The target is a GIY-YIG nuclease family protein from Actinomycetes.

Target sequence: MTPRLLRLRPWLIRALIPTDHIGTYLLYNGDGDLTYVGRSDTDIRRRLIRHSIDRQAEYFTYDIHHSVTSAFDVECALFHLHAGVLSNRLHPDKPDFHQAICIFCSIPQRRSKHS

Starting minibinder sequence: SLKEFEKLLENVMSNLDDIEILEYVAEKFVQRYKSDPKKMKKYFKKFKSILRKNGSESLKDDVEEMLEDIESLMDYLGGFYSISQ

Predicted starting complex, target first:
Amino acid sequence: MTPRLLRLRPWLIRALIPTDHIGTYLLYNGDGDLTYVGRSDTDIRRRLIRHSIDRQAEYFTYDIHHSVTSAFDVECALFHLHAGVLSNRLHPDKPDFHQAICIFCSIPQRRSKHS
Amino acid sequence: SLKEFEKLLENVMSNLDDIEILEYVAEKFVQRYKSDPKKMKKYFKKFKSILRKNGSESLKDDVEEMLEDIESLMDYLGGFYSISQ
Repeated sequence: MTPRLLRLRPWLIRALIPTDHIGTYLLYNGDGDLTYVGRSDTDIRRRLIRHSIDRQAEYFTYDIHHSVTSAFDVECALFHLHAGVLSNRLHPDKPDFHQAICIFCSIPQRRSKHS
Repeated sequence: SLKEFEKLLENVMSNLDDIEILEYVAEKFVQRYKSDPKKMKKYFKKFKSILRKNGSESLKDDVEEMLEDIESLMDYLGGFYSISQ
């Protein structure tokens, strides 16, 4: 198997990821199975370090984004693509102060309970 | 600045029996060379030799895991251009 995943360790996260960056990430268990998708609108580095400290996964991958809307779109796509295997409890949250909808839901999302 | 990095390693490696010190030197190696794959690959050989020679028996498995993680990172960083392989 060629290496595709990075071990979820604080030293490696710090080495690769600058502070204060928007990003998306995937978490994998010890068998290499995808288990979680996430996003940070402010600091993906801090978010990944927290996951590592809480021992929530063994491996990760990530992408840096330049806008919260781009990160939300990617998080939504990954959530819907992998919904059968993810441990995520809830659909990705819309970013604060942005007009964004998940284009992968069957109907346009409103913030209210009109779905 | 390369010589200063090597000097830092020599000072730290004389007492490499602490996982936090091992993680610190690995972090600095990656930070310094991640943007230059040719230098990273070249100096990784020396970095690996130093860690294997000077690591305590209690950290032997940790050293090997960390070296594997850096190798995986080098493949990850280089894979974008050779992902069709």

All structures and outcomes here come from computed predictions of the interface, not from measurements of binding.

## Candidate 1

Ser72Asn and Tyr76His, in binder helix 4, leave predicted binding about the same and are not kept. Position 72 trades a marginal contact with target Leu5 for one with Arg4. Histidine rests against target Arg4 and Leu6 as tyrosine does, so the smaller ring appears to serve equally well.

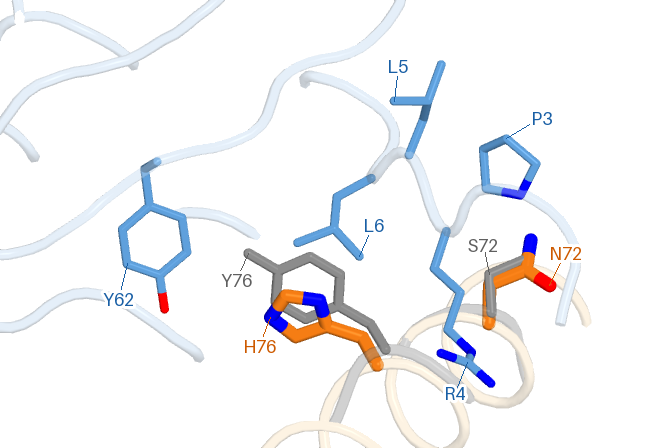
Tyr76His and Ser72Asn near target Arg4, Leu5, Leu6 and Tyr62, with old side chains gray, new ones orange and target residues blue. The close-ups each come from a single predicted structure, whose polar contacts are dashed; the description keeps to bonds found in a majority of the models.

## Candidate 2

The predicted effect of Glu23Ser, in binder helix 2, is neutral, and it is not kept. Both side chains touch target Trp11, which suggests that this contact needs neither the length nor the charge of glutamate.

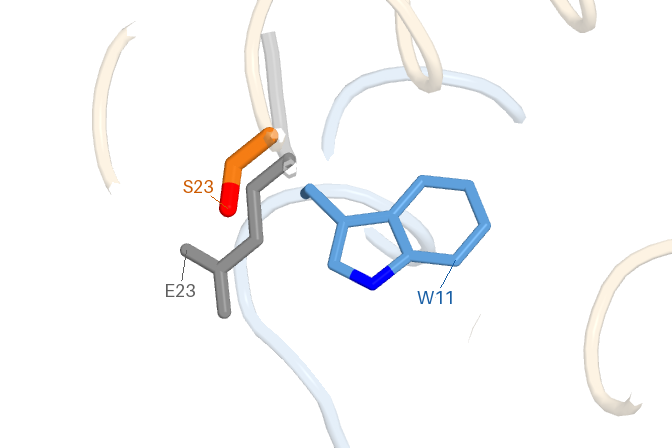
Glu23Ser beside target Trp11.

## Candidate 3

Asp69Trp, Asp75Met and Tyr76Met, all in helix 4, give a large predicted loss and are dropped. The binder can no longer be placed reliably. The original Asp69 lies against target Arg7 and Trp11 and forms a salt bridge with Arg7. A bulky, uncharged tryptophan cannot supply that pairing and may crowd the site, although the other substitutions could contribute.

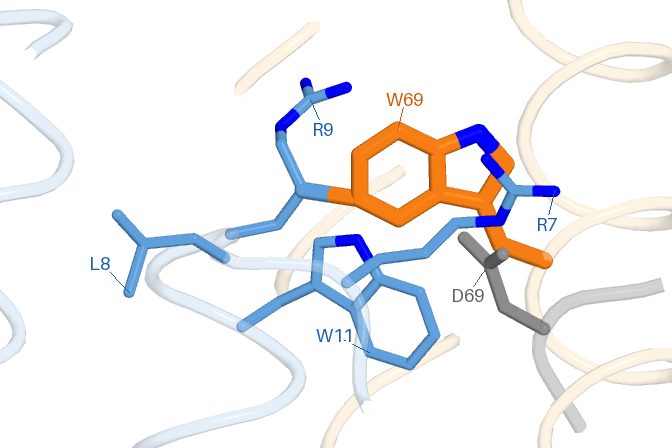
Asp69Trp with target Arg7, Arg9 and Trp11.

## Candidate 4

Glu23Gln makes no appreciable difference to the prediction and is set aside. The neutral amide meets target Trp11 as glutamate does, again suggesting that the charge here is dispensable.

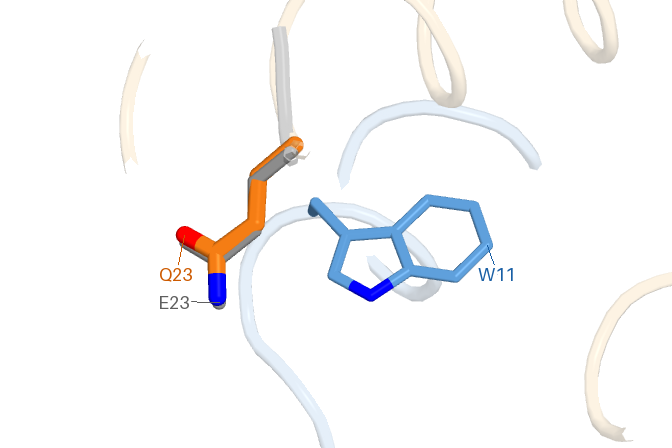
Glu23Gln next to target Trp11.

## Candidate 5

With Glu23Arg, Lys34His and Glu65Leu, predicted binding is essentially unchanged, and none is retained. Arginine keeps the contact with target Trp11. In the loop after binder helix 2, histidine replaces lysine's hydrogen bond to the backbone of target Ala15 with a contact to Leu16. Position 65 loses its salt bridges to target Arg7 and Arg9. New contacts may compensate: binder Asp69 pairs with target Arg9, binder Val30 reaches target Trp11, and binder Tyr76 reaches target Leu5.

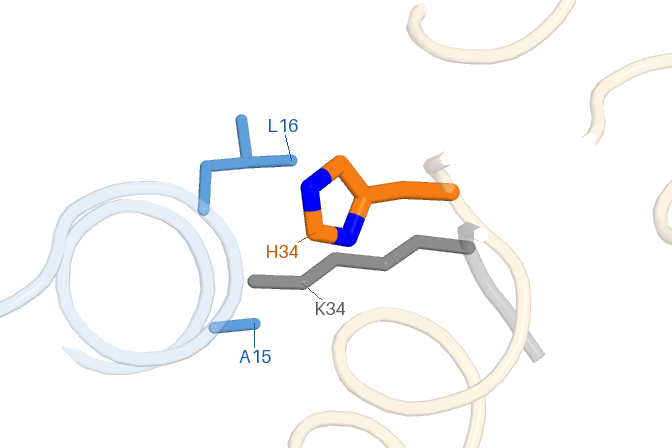
Lys34His near target Ala15 and Leu16.

## Candidate 6

Glu23Arg, Gln31Met and Asp75Trp are neither favored nor disfavored by the calculation and are not adopted. Positions 23 and 31 keep their respective contacts with target Trp11 and Ala15. Tryptophan reaches target Met1 and Arg4, where aspartate has no lasting partner, and helix 4 also picks up target Leu12 and Thr61. The added contact brings no net predicted benefit.

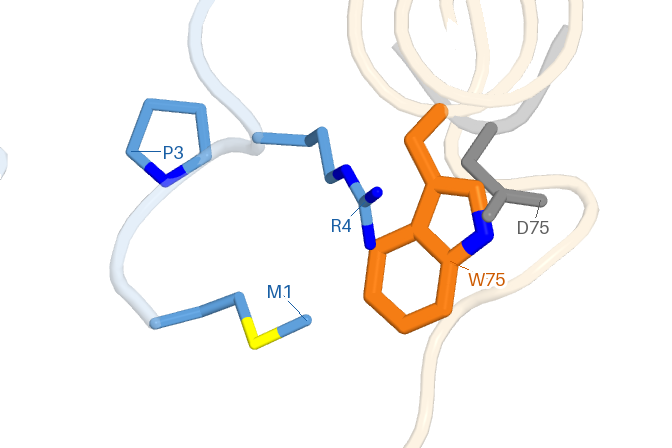
Asp75Trp with target Met1, Pro3 and Arg4.

## Candidate 7

Ala26Glu, Gln31Ile and Lys34Asn are predicted to impair binding severely and are discarded. No dependable binding arrangement emerges. In the starting design, the small binder Ala26 sits against target Trp11, while Gln31 and Lys34 engage target Ala15. A longer, charged glutamate plausibly fits poorly against the tryptophan ring, but its effect is not isolated.

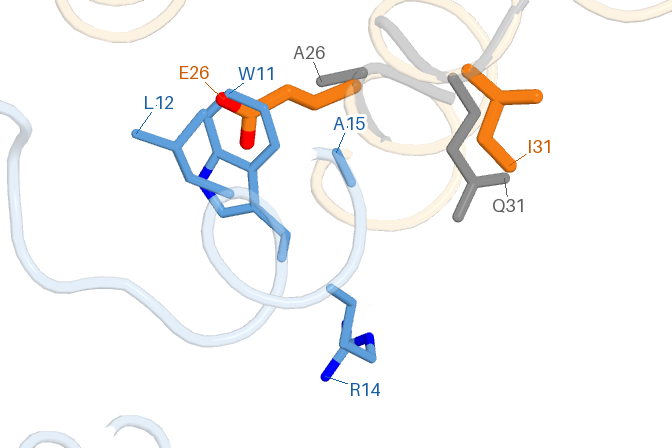
Ala26Glu and Gln31Ile, laid onto the earlier design's pose, with target Trp11, Leu12, Arg14 and Ala15.

## Candidate 8

For Glu23Ala, Lys34Glu and Asp75Ser, the predicted effect is negative, and the set is dropped. The binder's placement becomes uncertain. Positions 23 and 75 tolerate other replacements, so suspicion falls on Lys34Glu: glutamate cannot donate lysine's hydrogen bond to the backbone of target Ala15 and may be repelled by the carbonyl oxygen.

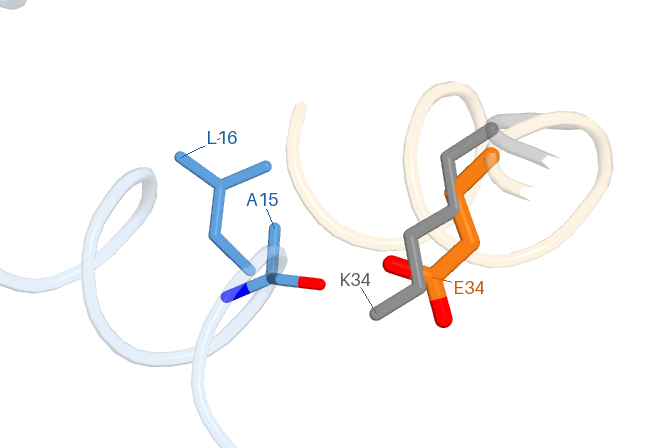
Lys34Glu beside target Ala15 and Leu16.

## Candidate 9

Glu27Trp, in helix 2, has no clear predicted effect and is not kept. Tryptophan still lies against target Arg14 and Ala15 but gives up glutamate's salt bridge to Arg14 and its contact with Trp11. Adjustments elsewhere may offset this, as binder Gln31 now hydrogen-bonds to the backbone of target Ala15, and binder Leu73 and Asp75 reach target Leu12 and Arg4, respectively.

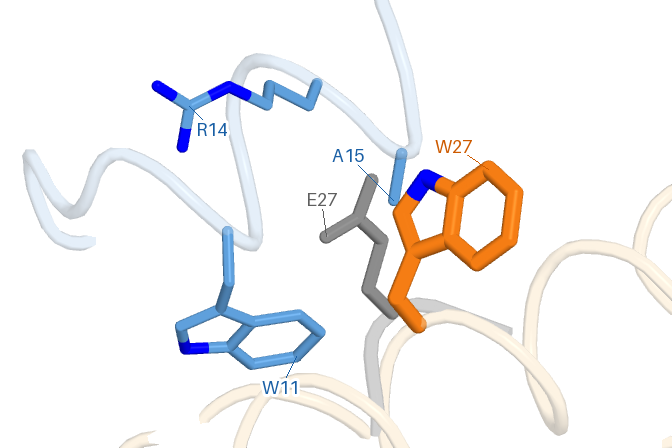
Glu27Trp with target Trp11, Arg14 and Ala15.

## Candidate 10

Gln31Lys, Ser72Asn and Gly79Asp produce a predicted gain and together form the best design so far. Binder Asp79 makes a salt bridge to target Arg4, where glycine has no stable contact, and binder Asn72 hydrogen-bonds to the backbone of target Leu5. Binder Lys31 only grazes target Arg14 and Ala15, and binder Tyr76 loses target Leu6. The new polar links from helix 4 are a likely explanation, though no substitution is tested alone.

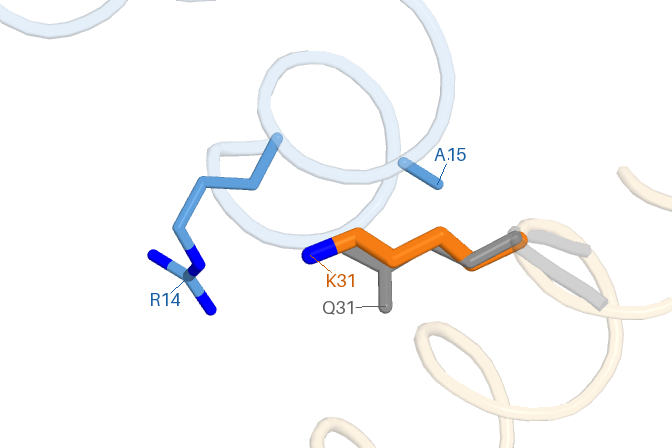
Gln31Lys near target Arg14 and Ala15.

## Candidate 11

The combination of Ala26Gln, Lys34Val and Asp69Tyr is strongly disfavored by the calculation and is not kept. The model finds no trustworthy placement. The substitutions enlarge the residue facing target Trp11, remove the hydrogen-bond donor to target Ala15 and eliminate an acid paired with target Arg7. Any of these could be responsible.

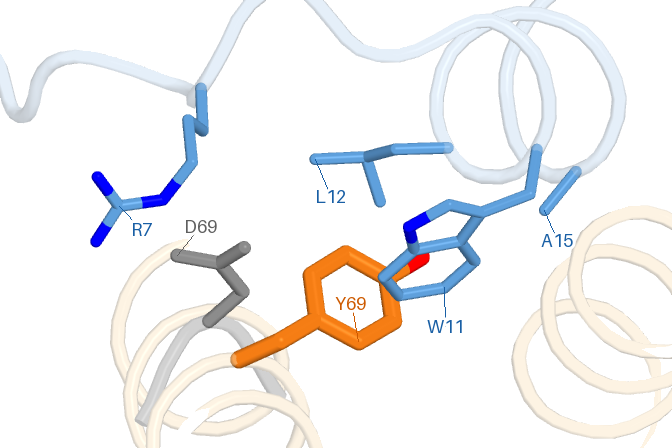
Asp69Tyr, laid onto the earlier design's pose, with target Arg7, Trp11, Leu12 and Ala15.

## Candidate 12

Met66Ile, in helix 4, is predicted to improve binding and is carried forward. Both residues contact target Trp11, so the gain involves no new partner. The branched, less flexible isoleucine may present a better-fitting hydrophobic surface to the ring.

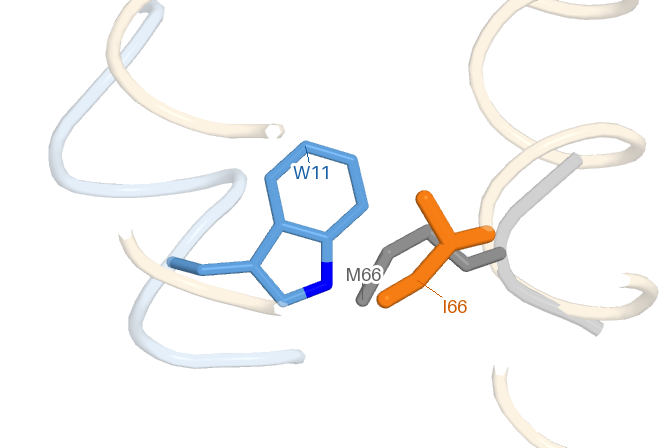
Met66Ile against target Trp11.

## Candidate 13

Met13Ile and Asp75Gly have a positive predicted effect and join the best design so far. Position 13, in binder helix 1, stays clear of the target with either side chain. Binder Asp75, which by now forms a salt bridge with target Arg4, gives way to a glycine that only brushes it. These contacts do not explain the gain.

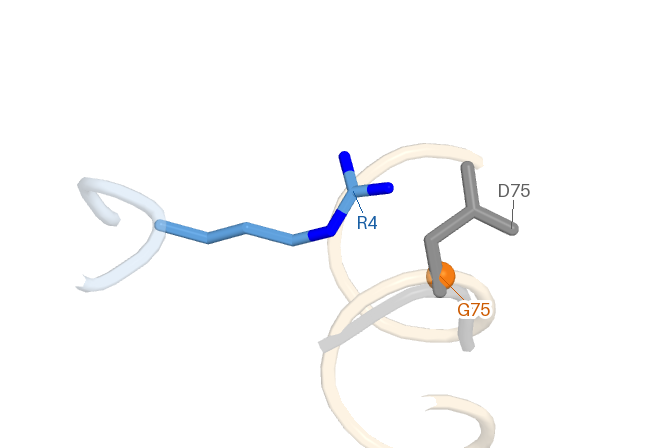
Asp75Gly beside target Arg4.

## Candidate 14

Glu23Tyr, Glu27Gln and Ile70Asp lead to a large predicted loss and are discarded. The complex has no reliable arrangement. All three original residues touch target Trp11, and binder Glu27 also pairs with target Arg14. Since positions 23 and 27 accept other changes, the likeliest cause is the charged aspartate replacing hydrophobic Ile70 beside the tryptophan.

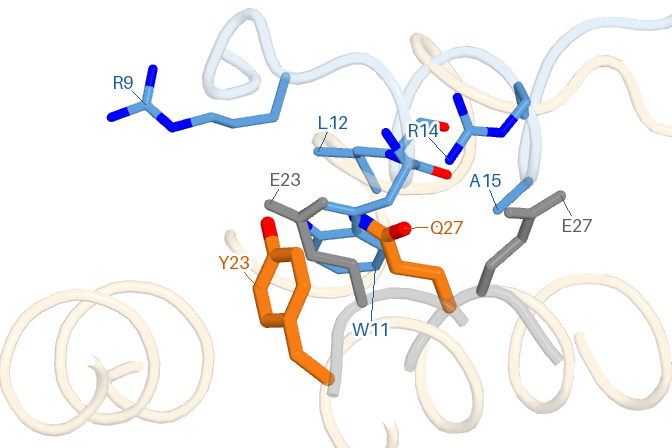
Glu27Gln and Glu23Tyr, laid onto the earlier design's pose, with target Arg9, Trp11, Leu12, Arg14 and Ala15.

## Candidate 15

Glu65Phe and Ile70Leu are predicted to impair binding greatly, and neither is retained. Phenylalanine loses glutamate's contact with target Arg7 and its salt bridge to Arg9, and the bridge from binder Glu68 to target Arg7 also disappears. Leucine still touches target Trp11. Lost charge pairing may be the cause: candidate 5 tolerates removal of Glu65, but there binder Asp69 takes over target Arg9. An effect of the leucine cannot be excluded.

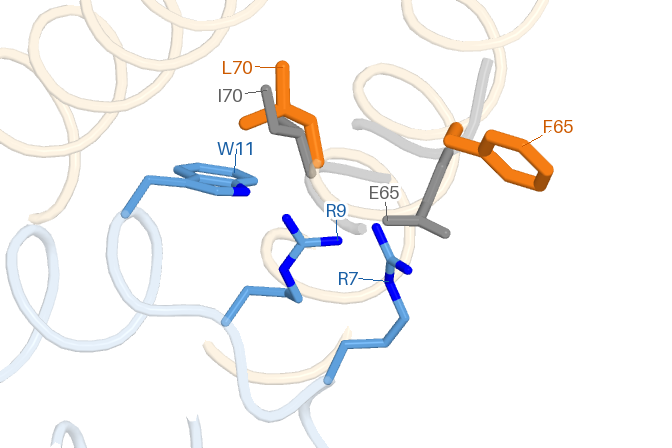
Glu65Phe and Ile70Leu with target Arg7, Arg9 and Trp11.

## Candidate 16

Leu73Ile, Tyr76His and Phe80Gln, in helix 4, are favored by the calculation and are carried forward. Isoleucine spans target Trp11, Leu12 and Leu16, whereas leucine reaches only Leu16. Position 76 shifts from target Arg4 to Leu6 and Tyr62, with histidine hydrogen-bonding to Tyr62, which binder Gln80 also grazes. Binder Glu65 regains its bridge to target Arg7.

These additions appear to outweigh the loss of the contact from binder Ile70 to target Trp11 and the hydrogen bond from binder Asn72 to target Leu5. Tyr76His is part of the neutral candidate 1, so any benefit from it probably depends on its surroundings.

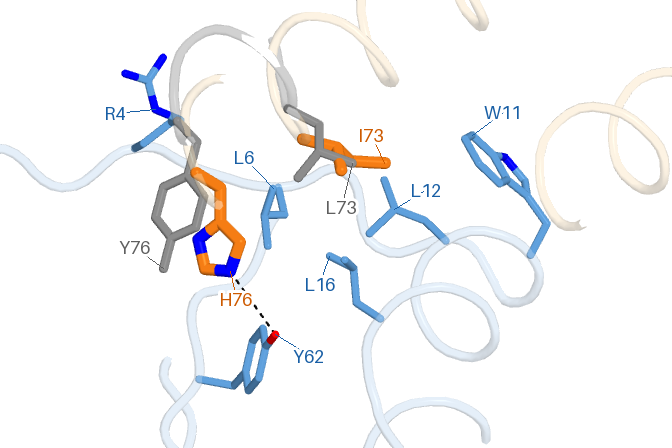
Leu73Ile and Tyr76His with target Arg4, Leu6, Trp11, Leu12, Leu16 and Tyr62.

## Candidate 17

Ser35Phe, in a binder loop, with Lys41Arg and Ile50Leu, in helix 3, leaves the prediction level, and the set is not adopted. None of these positions holds a contact with the target before or after. Elsewhere, binder Gly75 gains a backbone hydrogen bond to target Arg4, while binder Glu65 and Glu68 lose their respective bridges to target Arg9 and Arg7.

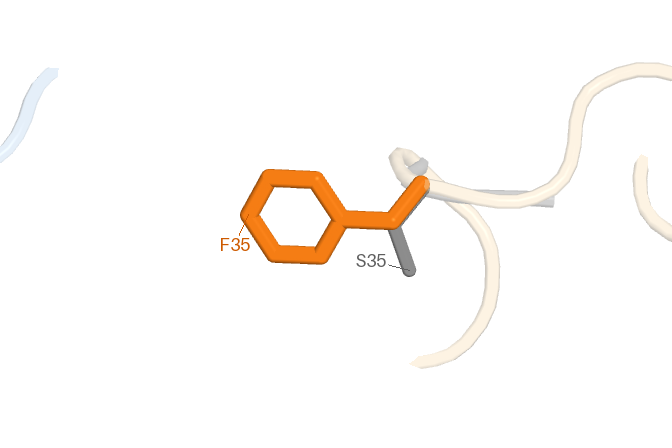
Ser35Phe, with no target residue close enough to be drawn.

## Candidate 18

Glu27Asp, Lys34Ile and Gln85Asn result in a predicted loss and are not kept. The shorter aspartate retains target Ala15 but no longer reaches Trp11 or Arg14. Isoleucine touches target Leu16 but cannot hydrogen-bond to the Ala15 backbone, and position 85 remains off the interface. Candidates 5 and 9 each tolerate losing one of these polar links, so losing both may be what matters. Small gains along helix 4, and relief of a like-charge approach between binder Lys31 and target Arg45, do not make up the difference.

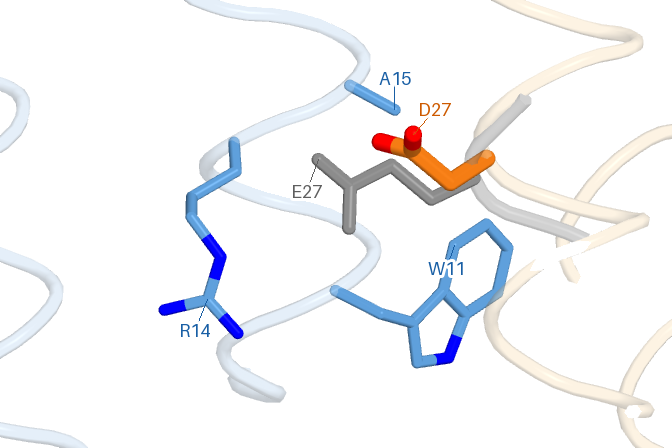
Glu27Asp with target Trp11, Arg14 and Ala15.

## The final design

Candidate 16 is the best overall, with a confidently modelled interface and a large predicted gain over the start. It carries Met13Ile, Gln31Lys, Met66Ile, Ser72Asn, Leu73Ile, Asp75Gly, Tyr76His, Gly79Asp and Phe80Gln.

Final sequence: SLKEFEKLLENVISNLDDIEILEYVAEKFVKRYKSDPKKMKKYFKKFKSILRKNGSESLKDDVEEILEDIENIMGHLGDQYSISQ

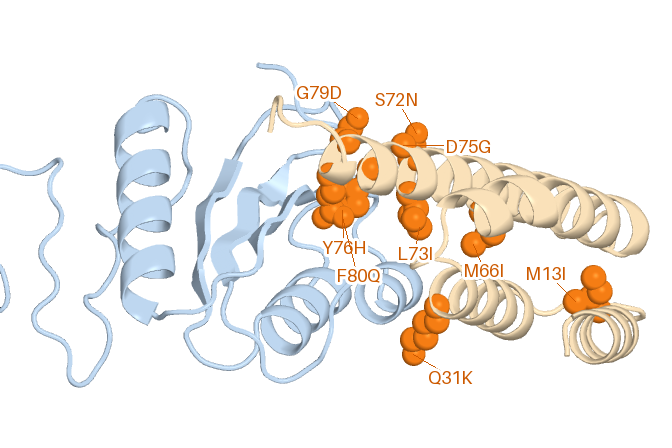
The final complex, with the target pale blue, the binder pale orange and side chains that differ from the start as orange spheres.

## What the target wants from a binder

The predictions favor a hydrophobic fit around target Trp11, Leu12, Ala15 and Leu16, supplied by binder helices 2 and 4. Small Ala26 and Val30 suit helix 2, and isoleucines at 66 and 73 suit helix 4. Met66Ile is the only gain traced to a single substitution.

Around this patch, the predictions favor acids facing the target's arginines: binder Glu65, Glu68 and Asp69 for Arg7 and Arg9, Glu27 for Arg14, and Asp79 for Arg4. At the edges, the best design uses hydrogen-bonding side chains, with binder Lys34 at the backbone of target Ala15 and binder His76 at target Tyr62. Position 23 accepts varied side chains, and added bulk at 75 shows no predicted benefit.

The changes to avoid are larger polar residues at 26, aromatics at 65 or 69, a charge at 70, an acid at 34, and the joint loss of the polar links at 27 and 34. Each appears only in disfavored combinations, so its individual cost remains an inference.